The target is an Imm53 family immunity protein from Actinoplanes.

Target sequence: MVLPDRVADDYFDYLANWYAAQCDDDWEHEFGIRLQTLDNPGWNLQIDLVGTELEGQVLGMTRRDLEGGGWIVVAADGALFEVSCDPMSLRLAIHEFKQLVESD

Starting minibinder sequence: QSEEEIERRLQRLAETNAIAFRFYLMGMRAALARDPGLSEGELLARTREFLDYAEEHPEHFSNSREAEEARRLQ

The two are predicted to dock like this:
């Protein structure tokens, strides 16, 4: 028996691999990924798109109410991808980024 | 609500909530990228809609470290 692909859906590994792919001794000196907490409470994730394959990709700002009282706000303006979300939705925030990458 | 009042609300948001203002700008940039011919009235309507949301749900955007940085740069 061979273990199946263990997880194509490990969102932190996805994000780490994407970030590593952008690093070329130039991009990472000006651009990157920023993850921080919100005071009330929640997460805010910012990913620079300038100089990547995603530069120019736009998503109108969207807001979604989630089961269990969760929430998520997503936008991309071609230079920046940004998400705010409730404390338990960080995986969804990274999933939204993955969807942007894979729809390119 | 008058254009002047909307502009005043937006200026207050820019001064007090950097994350919300960034989402506002990103949303407007995305809208204009999709339809560069949006009228002033349509842009004002989108601005008012965002302000209503951000004022109703400031908790979706609050980060005291970014607020402190915004004050330092004033």
């Amino acid at each position: 028996m061979v273990l199946p692909d263990r997880v194509a859906d490990d969102y932190f590994d996805y994000l780490a691999n994407w970030y590593a792919a952008q690093c070329d001794d130039d991009w990472e000196h000006e651009f990157g990924i920023r993850l921080q907490t919100l005071d009330n409470p929640g997460w805010n994730l910012q990913i620079d798109l300038v100089g990547t394959e995603l530069e120019g990709q736009v998503l109108g700002m969207t807001r979604r109410d989630l089961e269990g009282g969760g929430w998520i706000v997503v936008a991309a303006d071609g230079a920046l991808f940004e998400v705010s979300c409730d404390p338990m939705s960080l995986r969804l925030a990274i999933h939204e980024f993955k969807q942007l990458v894979e729809s390119d | 609500q008058s254009e002047e009042e909307i502009e005043r609300r937006l200026q207050r948001l820019a001064e007090t909530n950097a994350i919300a203002f960034r989402f506002y700008l990103m949303g407007m940039r995305a809208a204009l990228a999709r339809d560069p011919g949006l009228s002033e009235g349509e842009l004002l309507a989108r601005t008012r809609e965002f302000l209503d949301y951000a004022e109703e749900h400031p908790e979706h955007f609050s980060n005291s470290r970014e607020a402190e940085e915004a004050r330092r740069l004033q």

All structures and binding effects here are model predictions, so experiments might show something different.

Introducing R22H into the binder decreases its predicted affinity for the target. On the binder's second helix, R22 rests against target L80 and forms a salt bridge with target E82. Histidine still reaches both but offers E82 only a hydrogen bond, and binder H60, S62 and N63 lose hydrogen bonds farther away. A long, positive side chain seems to suit this site better, and the starting design remains the parent sequence, the best so far and the basis for the next mutant.

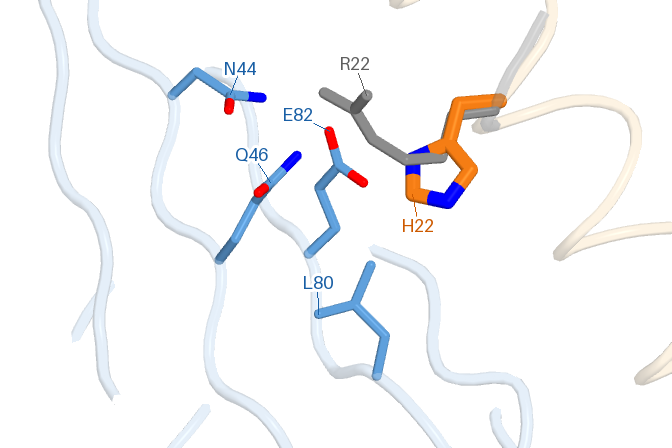
R22H, with the old side chain in gray, the new one in orange, and target N44, Q46, L80 and E82 in blue. Throughout, dashed lines are the polar contacts of just the one model drawn; a bond that most other predictions lack is treated as absent in the text.

For R34E, the prediction is an improvement over the parent sequence. R34, also on helix 2, has no stable contact with the target, whereas glutamate settles against target V58. The gain may come from its short carbon chain meeting the valine, though the charge reversal could also matter. R34E is carried forward.

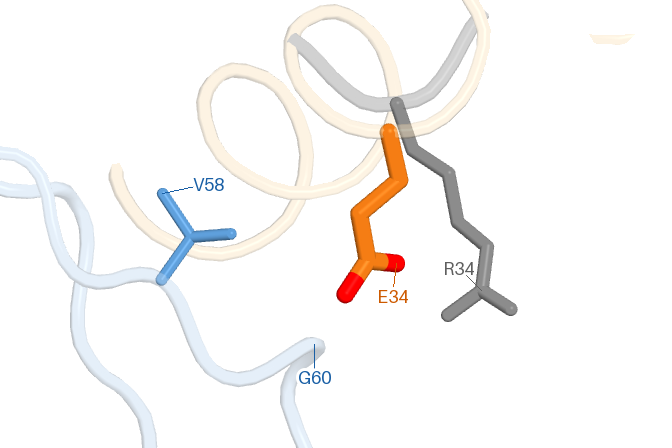
R34E with target V58 and G60.

The replacement H60E weakens modelled affinity for the target. H60, in the binder loop between helices 3 and 4, lies against target W71. Glutamate keeps that contact, reaches target V73 and forms a salt bridge with target R63, but binder R22, M26 and Y53 each give up some packing. Those losses, or the absence of a ring beside the tryptophan, may outweigh the new charge pair.

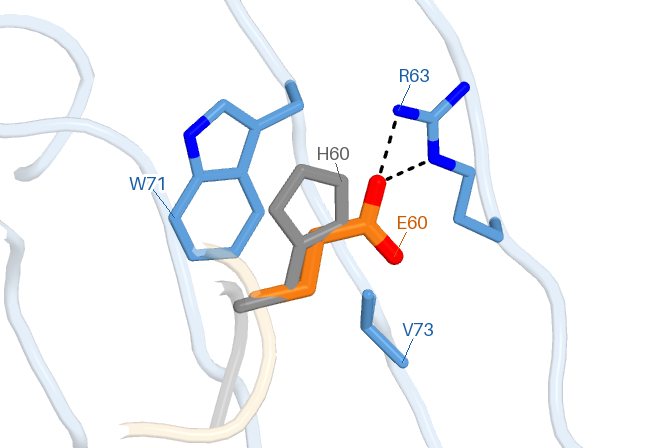
H60E with target R63, W71 and V73.

When binding is computed for the S62Y mutant, it binds more strongly than the parent sequence. In the same loop, S62 makes a backbone-to-backbone hydrogen bond with target D39 and another hydrogen bond to target N40. Tyrosine preserves the backbone bond and trades the N40 contacts for packing against D39. Its broad ring plausibly covers this target loop better, and S62Y is kept.

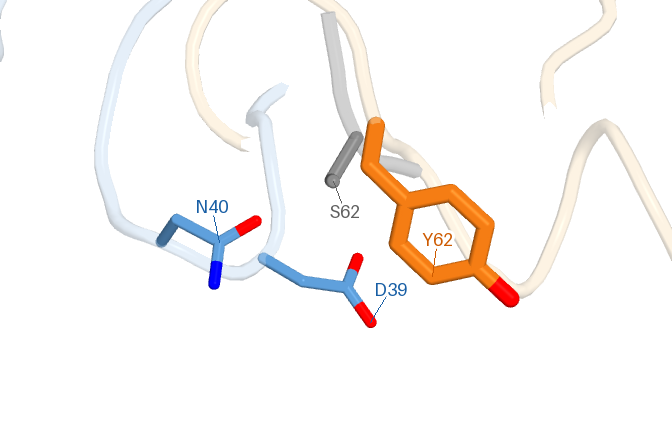
S62Y with target D39 and N40.

Predicted binding strength for the G27H mutant is higher than for the parent sequence. Lacking a side chain, G27 on helix 2 only grazes target M61. Histidine packs against that methionine and hydrogen-bonds to its backbone, while binder Y53 also gains contact with it. The ring appears to fill unused space and supply a polar partner at once, and G27H joins the parent sequence.

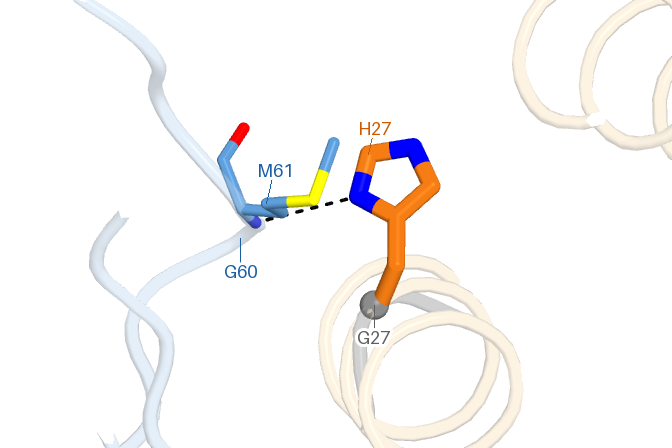
G27H with target G60 and M61.

Introducing M26R greatly decreases the binder's predicted affinity. From helix 2, M26 spreads over target A75, A76, D77, L80, F81 and E82. Arginine forms salt bridges with D77 and E82 but leaves A76 and F81, and binder R22 loses its packing against target L80 and E82. Despite the nearby acids, this patch seems to prefer a nonpolar side chain, perhaps because a second arginine competes with R22.

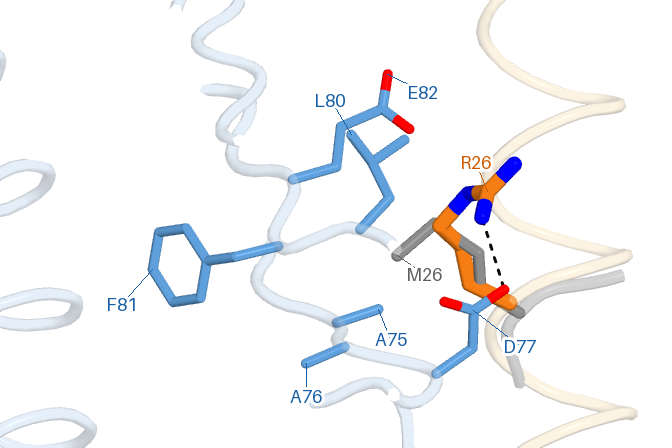
M26R with target A75, A76, D77, L80, F81 and E82.

For E66K, the computed outcome is a large setback. E66, on binder helix 4, touches target Q36 and hydrogen-bonds to it, while lysine finds no lasting partner. Hydrogen bonds from binder H60, Y62 and N63 to the target disappear too. Glutamate can accept a hydrogen bond where charged lysine cannot, and that bond may help hold the neighboring binder loop in place.

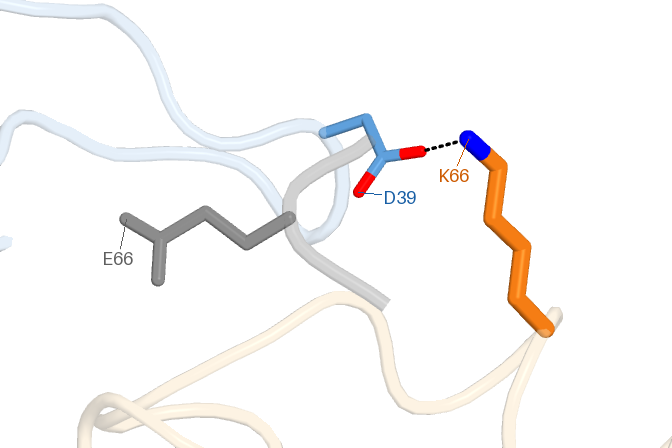
E66K with target D39, the old binder laid onto the new pose.

The replacement H60M sharply weakens predicted affinity. Methionine keeps histidine's contact with target W71 and adds target R63 and V73, but the backbone hydrogen bond to target S84 is gone. Although binder Y53 and E59 gain hydrogen bonds, binder Y62 loses its hold on target D39, and binder N63 its bond to target Q36. As with H60E, extra contacts at this position seem to come at the expense of the fit elsewhere.

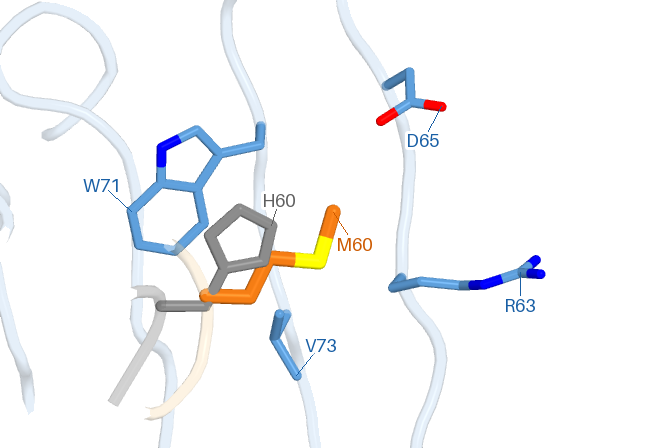
H60M with target R63, D65, W71 and V73.

When binding is modelled for the R22Y/F61T/E66R mutant, it binds far less strongly than the parent sequence. The replacements remove the arginine that pairs with target E82, a loop phenylalanine that brushes target L38 and V73, and the glutamate that bonds to target Q36. The mutant cannot be placed reliably on the target, so its new contacts are unknown and the loss cannot be assigned to any one replacement.

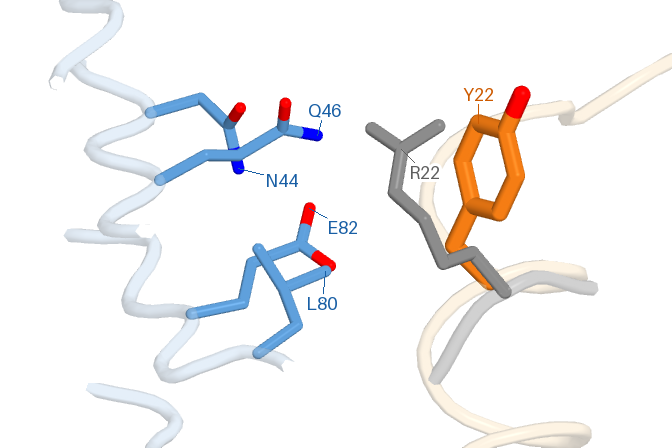
R22Y with target N44, Q46, L80 and E82.

Expected binding strength for the F23D/Y53L/S64Y mutant is far lower than for the parent sequence. Binder F23 normally sits among target M61, V73, V74, A75, E82, V83 and S84. Y53 on binder helix 3 meets target M61 and R63, and S64 on binder helix 4 hydrogen-bonds to target D39. Putting a charge into the largely nonpolar site of F23 is probably costly, but no dependable structure emerges and the three effects cannot be separated.

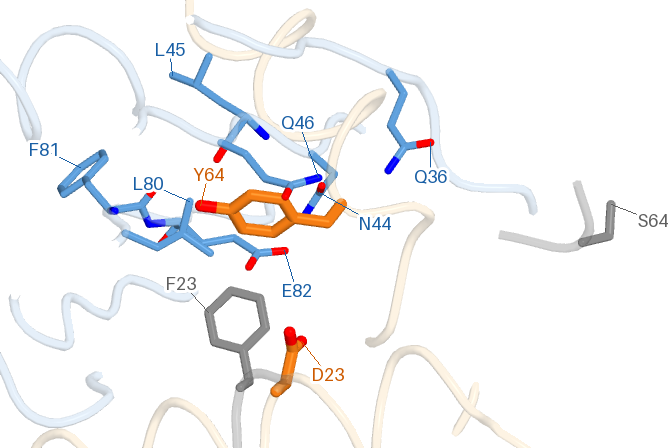
F23D and S64Y, the mutant laid onto the earlier design's pose, with target residues including Q36, N44, L80 and E82.

Introducing N63E into the binder greatly decreases its computed affinity. The loop residue N63 hydrogen-bonds to target Q36 and to the backbone of target T37, whereas glutamate only skims target L38 and D39. Binder H60 and S64 also lose backbone hydrogen bonds. Asparagine can both donate and accept, so a longer side chain that only accepts, and brings negative charge near target D39, is likely a poor substitute.

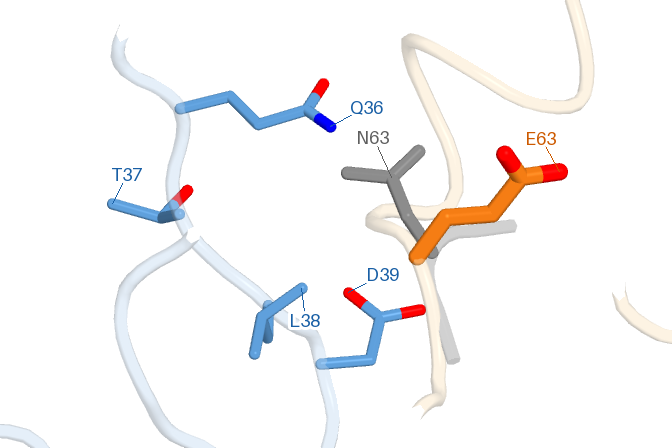
N63E with target Q36, T37, L38 and D39.

For E59P, the prediction is a major setback. Glutamate and proline both lie against target N40 from this binder loop position, but binder N63 loses its hydrogen bond to target Q36. The contacts hardly explain so large a drop. Proline restricts the backbone and may disfavor the shape the loop needs.

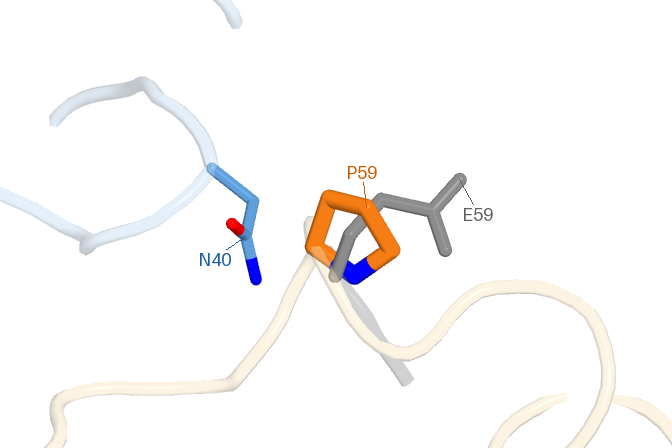
E59P with target N40.

The combination M26L/R46M/R48E improves predicted affinity for the target. Leucine keeps methionine's contacts with target A75, D77 and L80 while dropping A76, F81 and E82. Binder positions 46 and 48, on helix 3, have no persistent target contact before or after. Leucine's lower flexibility or a change within the binder could help, but the contacts do not account for the gain, and no single replacement can take the credit. All three are carried forward.

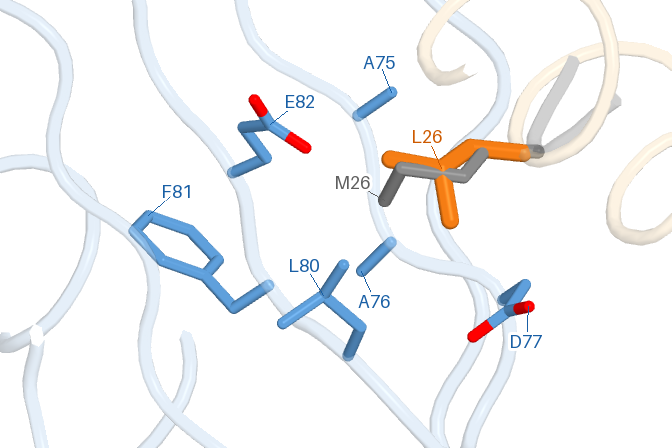
M26L with target A75, A76, D77, L80, F81 and E82.

When binding is computed for the E66D mutant, it binds much less strongly than the parent sequence. Aspartate retains the charge but is one carbon shorter, and the hydrogen bond to target Q36 gives way to a glancing contact. Binder F61 also loses its packing against target V73. Together with E66K, this suggests that the position needs both a hydrogen-bond acceptor and enough length to deliver it.

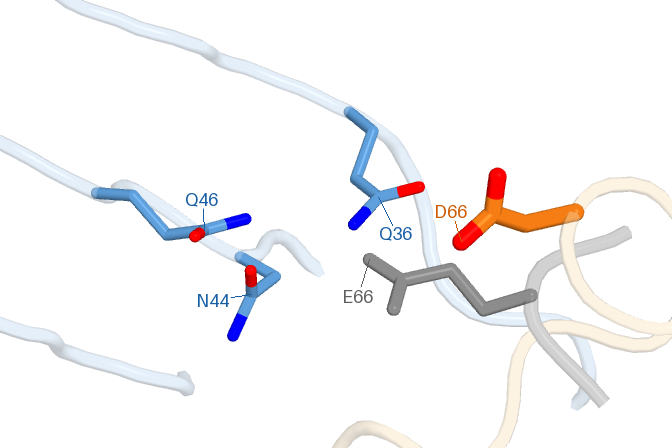
E66D with target Q36, N44 and Q46.

Modelled binding strength for the I19F/F23L/R29H mutant is far below that of the parent sequence. All three positions lie on helix 2, where I19 touches target N44, F23 covers the patch around target V73, and R29 forms a salt bridge with target D77. No trustworthy arrangement of the complex is found. Added bulk at 19, a missing ring at 23 and lost charge at 29 are all possible causes.

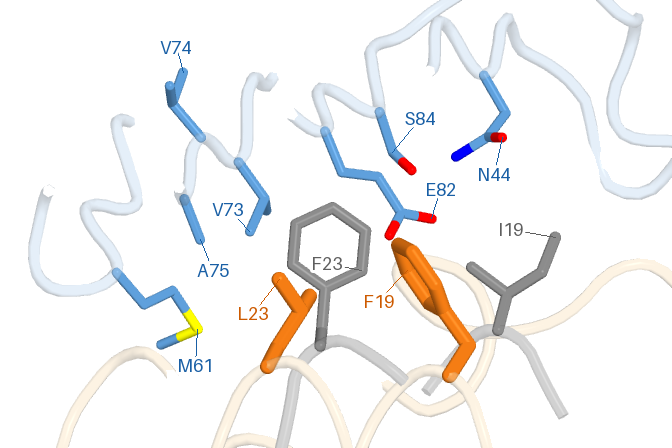
F23L and I19F with target residues including N44, M61, V73, A75 and E82.

Introducing I19V into the binder increases its predicted affinity. Isoleucine packs against target N44, while the smaller valine makes only light contact with target Q36, N44, E82 and S84. Binder L26 now reaches target E82, and binder E66 loses its packing against target Q36 but keeps the hydrogen bond. Less bulk beside these polar residues may let helix 2 settle more comfortably, and I19V enters the parent sequence.

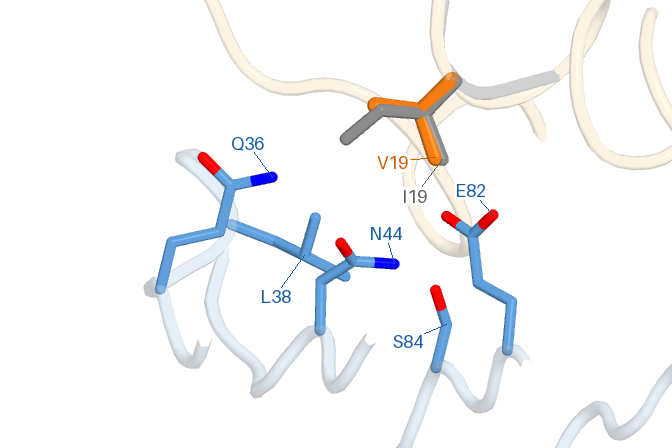
I19V with target Q36, L38, N44, E82 and S84.

For L26Y/A30F/E66L, the modelled result is a severe setback. In the parent sequence, L26 fits against target A75, D77, L80 and E82, A30 on the same helix just reaches target V58, L59, G60 and A76, and E66 bonds to target Q36. Two large rings could crowd the helix away, and a leucine side chain cannot make the Q36 hydrogen bond. With no reliable structure for the mutant, these explanations remain conjecture.

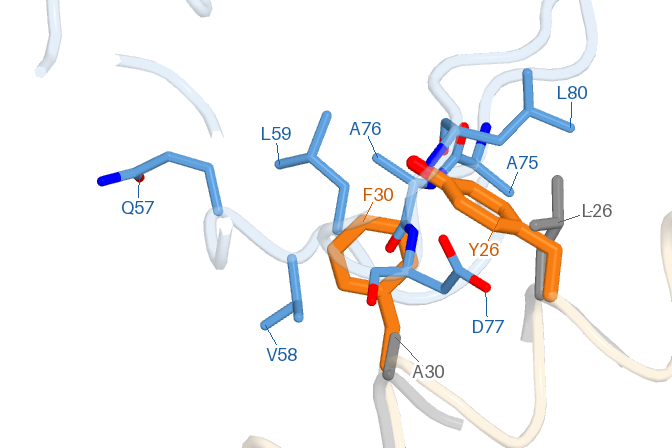
L26Y and A30F, the mutant laid onto the earlier design's pose, with target residues including V58, L59, A75, D77 and L80.

The replacement Y53D greatly weakens expected affinity. Tyrosine lies across target M61 and R63, whereas aspartate forms a salt bridge with R63 and gives up that packing. Binder H57, H60 and F61 pick up contacts nearby, but binder A33 leaves target V58, binder E59 leaves target N40, and H60 loses its backbone bond to target S84. The charge pair apparently cannot stand in for the ring's broad surface.

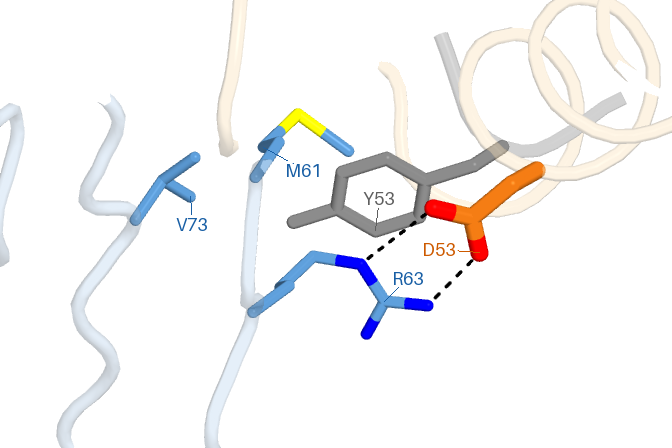
Y53D with target M61, R63 and V73.

When binding is predicted for the Y53R mutant, it binds far less strongly than the parent sequence. Arginine still touches target R63, but puts like charges together and loses tyrosine's contact with target M61. Binder L26, E59 and H60 lose interactions as well. Repulsion may contribute, yet both charges fare poorly here, which points to the missing aromatic packing as the shared cause.

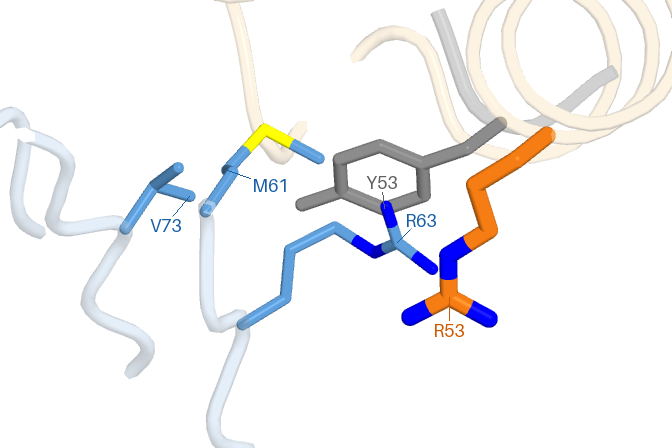
Y53R with target M61, R63 and V73.

The best design overall is the one reached with I19V. It carries I19V/M26L/G27H/R34E/R46M/R48E/S62Y, has a confidently modelled interface, and is predicted to bind far better than the starting design.

Final sequence: QSEEEIERRLQRLAETNAVAFRFYLLHMRAALAEDPGLSEGELLAMTEEFLDYAEEHPEHFYNSREAEEARRLQ

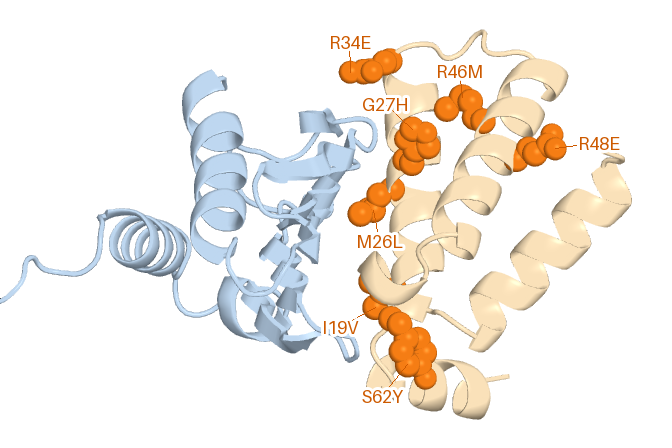
The whole final complex, with the target in pale blue, the binder in pale orange and the side chains that differ from the start as orange spheres.

The predictions favor a binder whose second helix lays nonpolar side chains on the target's strands, with F23 on the patch around target V73 and leucine or methionine at 26 against target A75 and L80. Beside them, binder R22 and R29 pair with target E82 and D77. The same helix does better with the smaller valine at 19, histidine at 27 against target M61, and glutamate at 34 beside target V58. On helix 3, F50 and Y53 supply aromatic packing against target M61, with Y53 also covering target R63.

In the binder's loop and fourth helix, the predictions favor a precise set of contacts: H60 at target W71 and S84, Y62 and S64 at target D39, N63 at target Q36 and T37, and a full-length glutamate at 66 reaching target Q36. They disfavor histidine at binder position 22, arginine at 26, either charge at 53, proline at 59, glutamate or methionine at 60, glutamate at 63, and a shorter or positive side chain at 66. New salt bridges at 26, 53 and 60 all come with weaker predicted binding, so a charge pair appears to be a poor trade when it displaces existing packing or hydrogen bonds.